Substitutions in a minibinder against a ubiquitin Mut7-C domain-containing protein

The target was a ubiquitin Mut7-C domain-containing protein from Thermosediminibacteraceae, or possibly one domain of it. Its site combined strands bearing aliphatic, aromatic and polar side chains with neighbouring glycine-rich loops.

Target sequence: MTKFIGHGMLEIYSKELHIAGEEKLSNVVRFLNIPENLQEHIVFIKGGKTLNDDDLIKDEDEVHFYIVPFGG

Starting binder, a helical protein of 94 residues: SELKDRLLEAIDSAESEEELVEGMKEVLREYVEENLSPFKRMFLLYIISDASEPEEVLSIASVVFMVGGIKGYEEDMERIRERFDEILRRIRSQ

Predicted starting complex, target first:
């Protein structure tokens, strides 16, 4: 199972998913049921590396995600 | 960057997972308190405080670099991740 661990207010969207082979992050994120307006402010991180939409997620990965207060 | 150097120092000094976590959290907390706006500080200090696992602290470091607007943070985080992995592996093999 791939672990998606939300932090802070995102904790309720934490979920374990089965991924056969590899999948793009963008394809997997929609299964987390996160409201679209929140997704614009979320950063996904695996092993300390910020993930982009095209980065591949596989089974047994541990992905952390955070609301990030950008802007100024 | 100075944040990178301080994090690497904390990582290099750690002799246990607890020391690794707490050492990195202290560096991150100090940076956030000294450099970021009250709104950003409130969010980041909460997540830093709540972190207890090495992988969580590594993830939070990435967030702090990003929110802090540190140019070249991806290269900095790569160095930190490499050293973090090395030290954590050593600790877990003891």
């Amino acid at each position: 199972m791939t672990k998606f661990i939300g932090h802070g207010m995102l904790e309720i969207y934490s979920k374990e998913l089965h991924i056969a082979g590899e999948e793009k992050l963008s394809n997997v994120v929609r299964f987390l049921n996160i409201p679209e307006n929140l997704q614009e402010h979320i950063v996904f991180i695996k092993g300390g590396k910020t993930l982009n939409d095209d980065d591949l997620i596989k089974d047994e990965d541990e992905v952390h995600f955070y609301i990030v207060p950008f802007g100024g | 960057s100075e944040l990178k150097d301080r994090l690497l120092e904390a990582i290099d000094s750690a002799e246990s997972e607890e020391e690794l976590v707490e050492g990195m959290k202290e560096v991150l907390r100090e940076y956030v308190e000294e450099n970021l706006s009250p709104f950003k500080r409130m969010f980041l200090l909460y997540i830093i405080s709540d972190a207890s696992e090495p992988e969580e602290v590594l993830s939070i470091a990435s967030v702090v670099f990003m929110v802090g607007g540190i140019k070249g943070y991806e290269e900095d985080m790569e160095r930190i991740r490499e050293r973090f992995d090395e030290i954590l592996r050593r600790i877990r093999s003891q």

All structures and binding effects described here were predicted, and none was measured. Each mutant was made from the baseline, the best binder up to that point.

The K40D, E55G mutant was predicted to be detrimental. Binder Lys40, in helix 3, had only grazed target Pro69, and Glu55, in helix 4, had grazed target Glu62 and His64. The mutant could not be placed reliably on the target, and such faint contacts did not explain why.

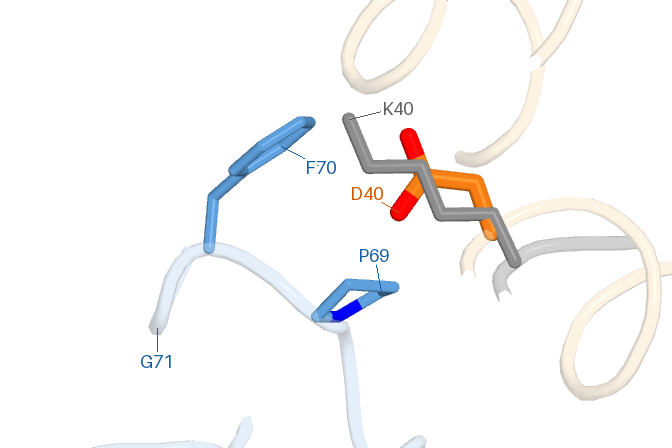
K40D near target Pro69, Phe70 and Gly71, with the old side chain gray, the new one orange and target residues blue. Dashes in these pictures mark polar contacts in a single prediction; the text goes by what most predictions agree on, which may be fewer bonds.

In brief, I60A was predicted to be far better. Binder Ile60 had rested against target Tyr66, which alanine scarcely reached. Elsewhere, binder Phe39 moved from target Pro69 to Phe70, Phe43 also met that ring, and Asp50 gained a hydrogen bond to target His7. Removing bulk may have let helix 3 settle more closely. This became the baseline.

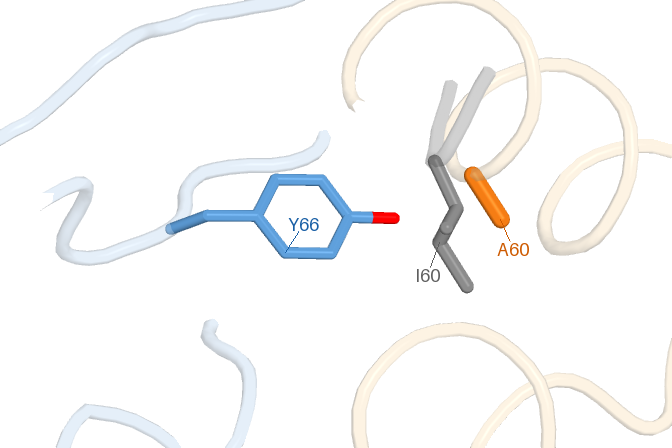
I60A beside target Tyr66.

The expected effect of L58E on affinity was detrimental. Both side chains lay against target Gly47 and Gly48, but hydrogen bonds from binder Tyr73 to target Thr50 and binder Arg81 to the Gly47 backbone disappeared. A glycine loop probably offered a carboxylate little compensation for shedding water.

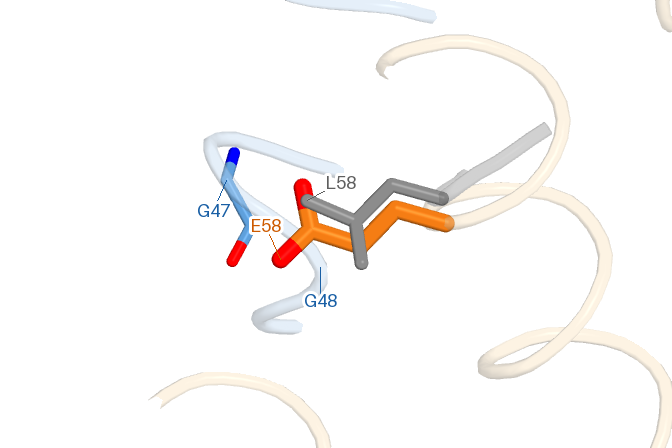
L58E beside target Gly47 and Gly48.

For S62V, the predicted binding verdict was favorable. Valine gave up serine's hydrogen bond to the target Gly48 backbone but still packed against Ile45 and Gly48, where a small nonpolar group plausibly fitted better. Binder Ser59 now met target Ile45, and Arg81 leaned on target Gly48 and Lys49. The hydrogen bonds lost with L58E vanished here too, so they appeared dispensable. Val62 was kept.

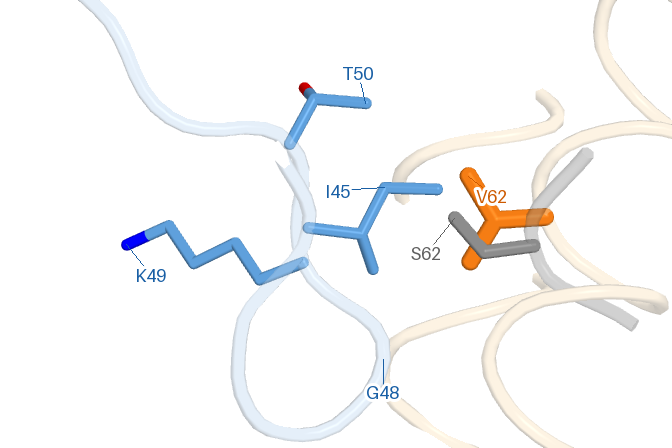
S62V with target Ile45, Gly48, Lys49 and Thr50.

The M77I, R89E mutant received a computed verdict of detrimental. In binder helix 5, methionine and isoleucine at 77 both just brushed target Gly48, while neither residue at 89 made lasting contact. The contacts left the loss unexplained.

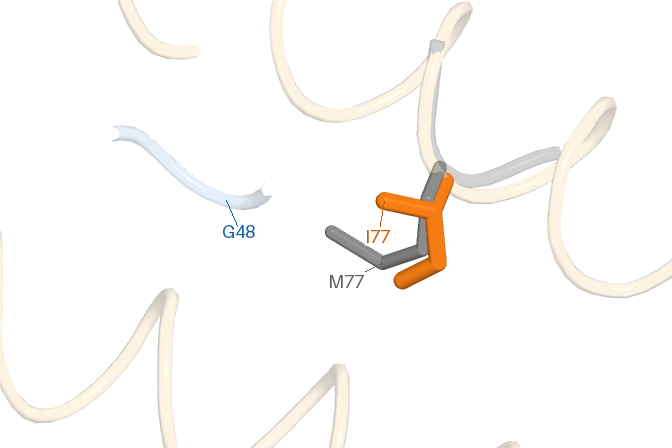
M77I near target Gly48.

Summed up briefly, E56L with V62L was predicted to be far worse. Binder Glu56 had contacted target His7 and His64, whereas leucine kept only His64. Leu62 retained target Ile45 but traded Gly48 for Lys49 and Thr50, and binder Ser59 came off Ile45. Leucine may have been too long for valine's place, although either substitution could have been responsible.

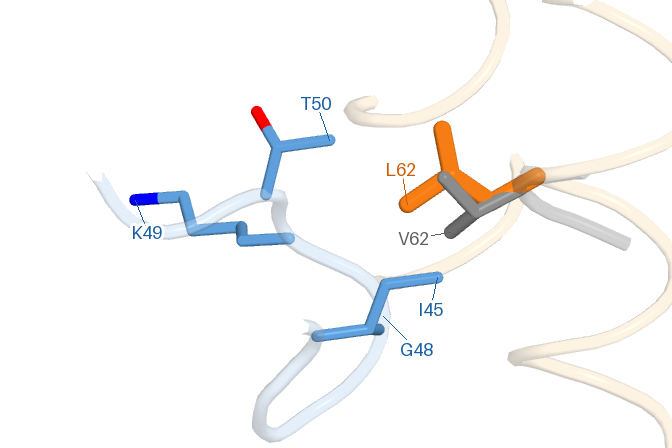
V62L with target Ile45, Gly48, Lys49 and Thr50.

The modelled effect of E55R with S59Q on affinity was strongly detrimental. Binder Glu55 had sat near target Glu62, so reversing its charge might have relieved repulsion, yet no dependable binding arrangement emerged. Binder Ser59 had been tucked against target Ile45 and Tyr66, perhaps leaving no room for glutamine, though its effect was not isolated.

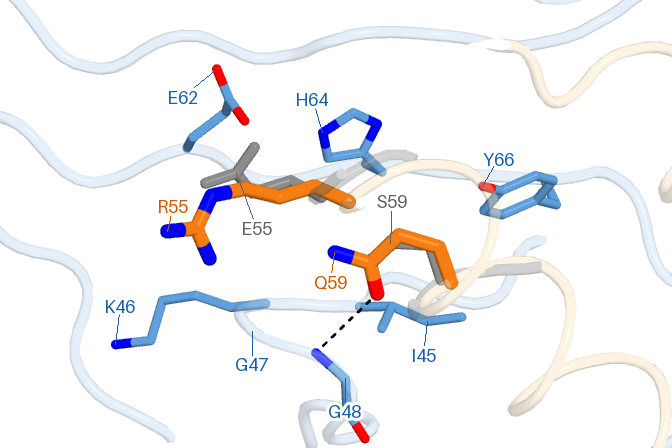
S59Q and E55R with target Ile45, Glu62, His64, Tyr66 and nearby residues.

Looking at E56R, the predicted binding verdict was unfavorable. Glutamate's packing against target His7 and His64 gave way to glancing contacts with those residues, Ile5 and Tyr66. Histidines can donate hydrogen bonds and carry positive charge, so they may have suited an acid better than a long cation.

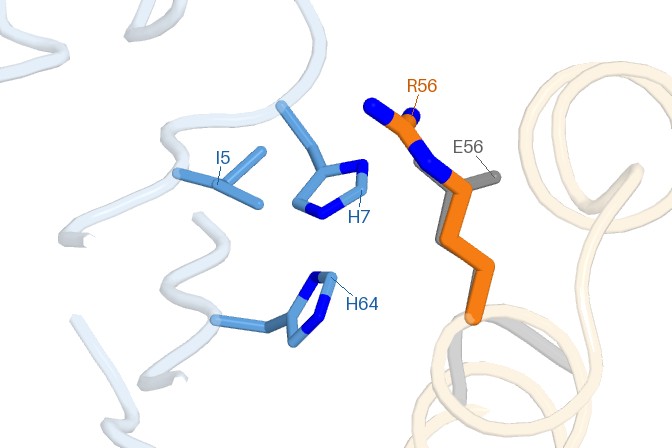
E56R with target Ile5, His7 and His64.

The E56Q mutant was computed to be detrimental. Glutamine held on to target His64 but lost His7. Because it is nearly the same size as glutamate, the comparison suggested that charge or hydrogen-bonding pattern mattered here.

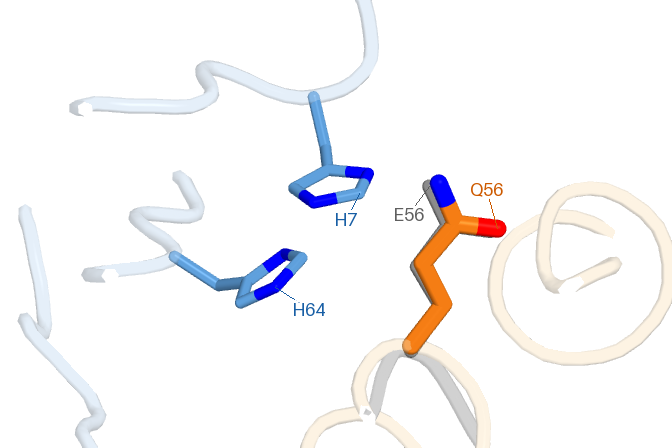
E56Q with target His7 and His64.

In a word, the prediction for F39L with Y46Q was better. Binder Leu39 preserved the contact with target Phe70, while Gln46 gave up tyrosine's contact with target Gly8. Binder Phe43 additionally reached target Ile67, and Glu55 hydrogen-bonded to the target Gly47 backbone, though binder Asp50 lost its bond to His7. Smaller side chains may have let helix 3 readjust. Both substitutions entered the baseline, their separate contributions unknown.

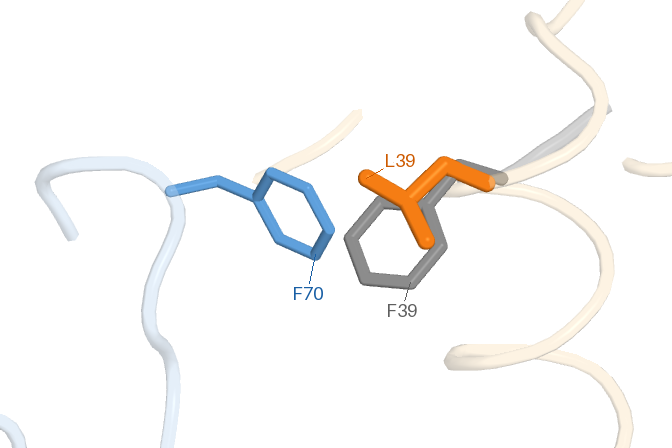
F39L beside target Phe70.

The expected effect of F43W with S59V on affinity was severely detrimental, and the model found no convincing placement. Binder Phe43 had lain along target Ile67, Val68, Pro69 and Phe70, and Ser59 against target Ile45, His64 and Tyr66. Both substitutions added bulk at closely packed positions, so either could have caused crowding.

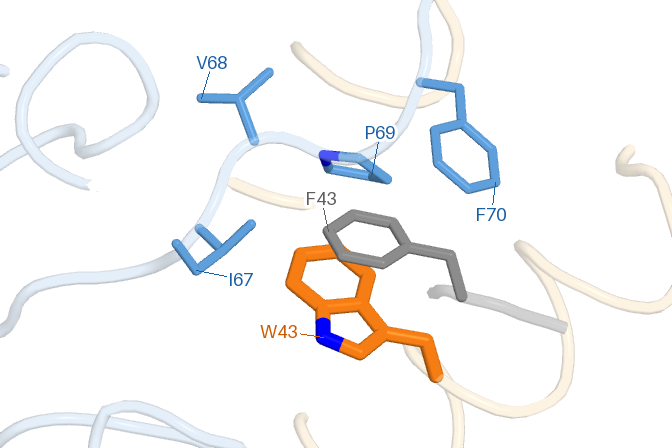
F43W with target Ile67, Val68, Pro69 and Phe70.

For V63I with Y73S, the computed binding verdict was favorable. Binder Val63 had contacted target Tyr66, and isoleucine extended that packing to Ile45 and Val68. Binder Tyr73 had merely skimmed target Thr50, and serine made no persistent contact. Better filling of the hydrophobic patch was a plausible reason, but neither substitution was tested alone. Both were carried forward.

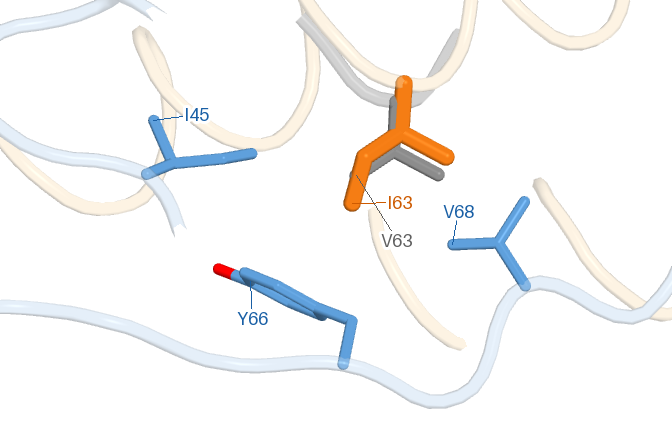
V63I with target Ile45, Tyr66 and Val68.

The I47M, L58N mutant drew a predicted verdict of detrimental. Binder Met47 still packed against target Tyr66, but Asn58 hardly reached target Gly47 and Gly48, where leucine had rested on Gly48. Binder Phe43 also lost target Val68. Together with L58E, this suggested a nonpolar preference at 58, without excluding a cost from methionine.

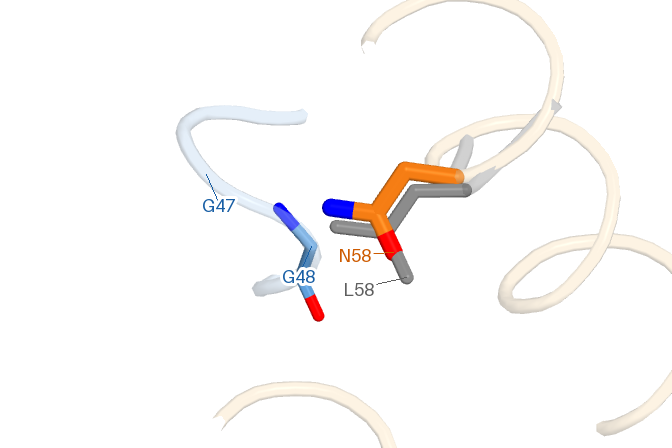
L58N beside target Gly47 and Gly48.

Put briefly, E56K with R81L was predicted to be much worse. Binder Lys56 still contacted target His7 and His64, but with the opposite charge. Binder Arg81 had packed against target Gly48 and Lys49 and hydrogen-bonded to the Gly48 backbone, whereas leucine kept only Lys49. Removing the like-charge pairing with Lys49 apparently did not offset the lost bond, the charge reversal, or both.

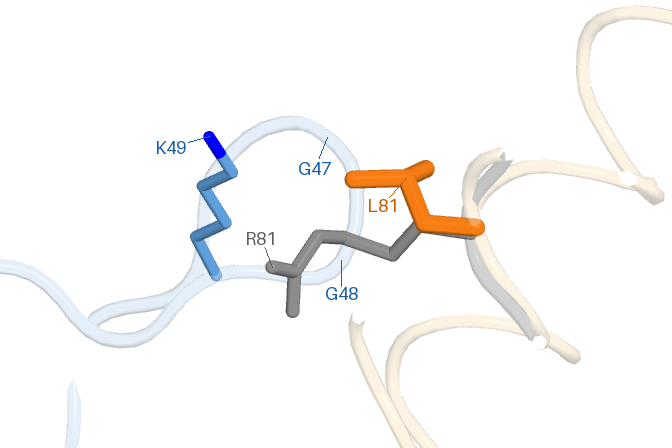
R81L with target Gly47, Gly48 and Lys49.

Little effect on affinity was expected from E55P with E56A, and the baseline stood. Binder Pro55 packed against target Glu62 and His64, which glutamate had only grazed, while Ala56 loosened contact with target His7 and His64. Binder Asp50 regained its hydrogen bond to His7. Gains and losses may have cancelled, so an acid at 56 was not indispensable.

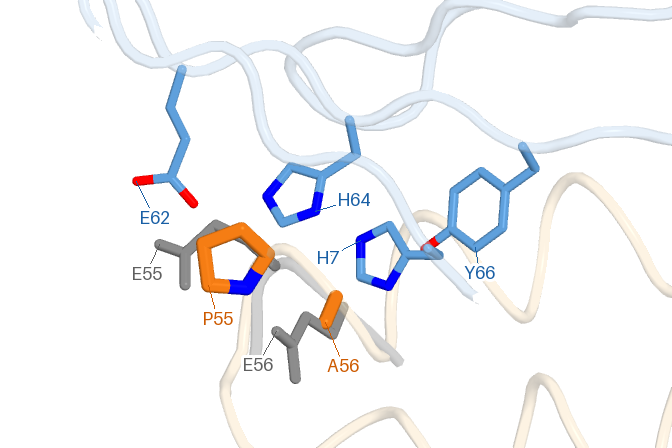
E55P and E56A with target His7, Glu62, His64 and Tyr66.

Looking at L39Q, the predicted binding verdict was neutral. Glutamine lay against target Phe70 just as leucine had, suggesting that this contact tolerated a polar tip. The baseline retained Leu39.

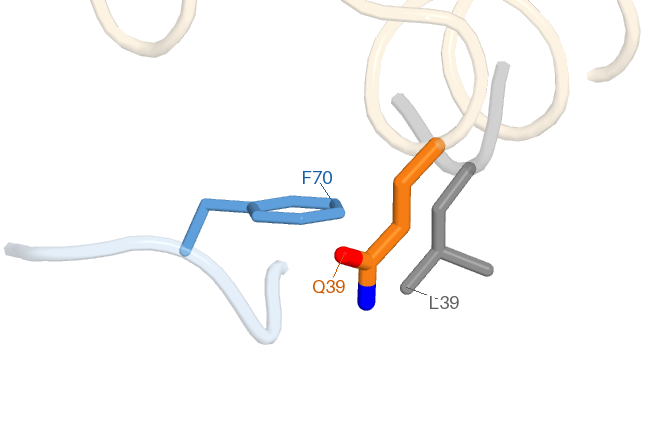
L39Q beside target Phe70.

The F43V, V67D mutant was computed to be highly detrimental. Binder Phe43 had spanned target Ile67 through Phe70, but valine reached only Pro69. Binder Val67 had packed against target Phe70, whereas aspartate made no stable contact. Both substitutions withdrew nonpolar cover from the same stretch, a likely cause of their joint cost.

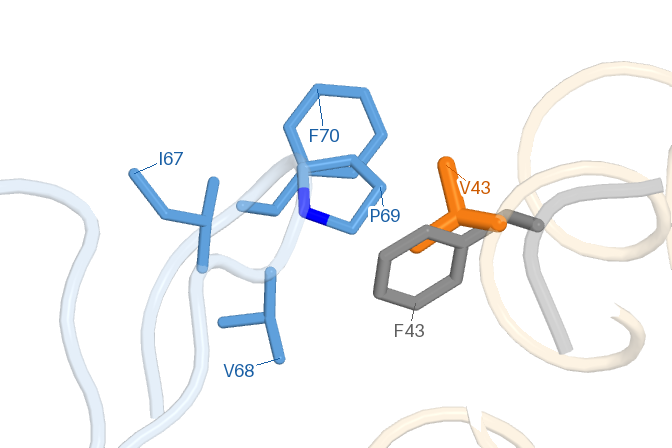
F43V with target Ile67, Val68, Pro69 and Phe70.

The best design overall carried F39L, Y46Q, I60A, S62V, V63I and Y73S. It was predicted to bind far better than the starting binder, with a confidently modelled interface.

Final sequence: SELKDRLLEAIDSAESEEELVEGMKEVLREYVEENLSPLKRMFLLQIISDASEPEEVLSAAVIVFMVGGIKGSEEDMERIRERFDEILRRIRSQ

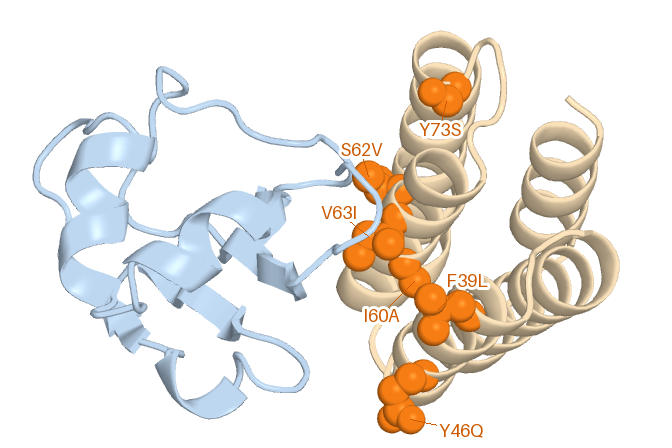
The final complex, with the target pale blue, the binder pale orange and side chains that differ from the start shown as orange spheres.

For this target, the predictions favored a carefully sized, largely nonpolar face on binder helix 4. That meant alanine at 60 beside target Tyr66, small Ser59 against target Ile45 and Tyr66, and Val62 and Ile63 over the same patch, with Met66 reaching target Val43. They also favored covering target Tyr66 through Phe70 with the binder's aromatic Phe43 and aliphatic Ile47 and Val67, while position 39 accepted leucine or glutamine.

Around target Gly48, the preferred binder residues were Leu58 and a hydrogen-bonding Arg81. Near the target histidines, binder Glu56 outperformed arginine and glutamine, although alanine paired with Pro55 did about as well. The predictions argued against positive charge at 56 and polar residues at 58. On the less certain evidence of paired substitutions, they also discouraged enlarging 59, going beyond valine at 62, resizing Phe43 or placing an acid at 67.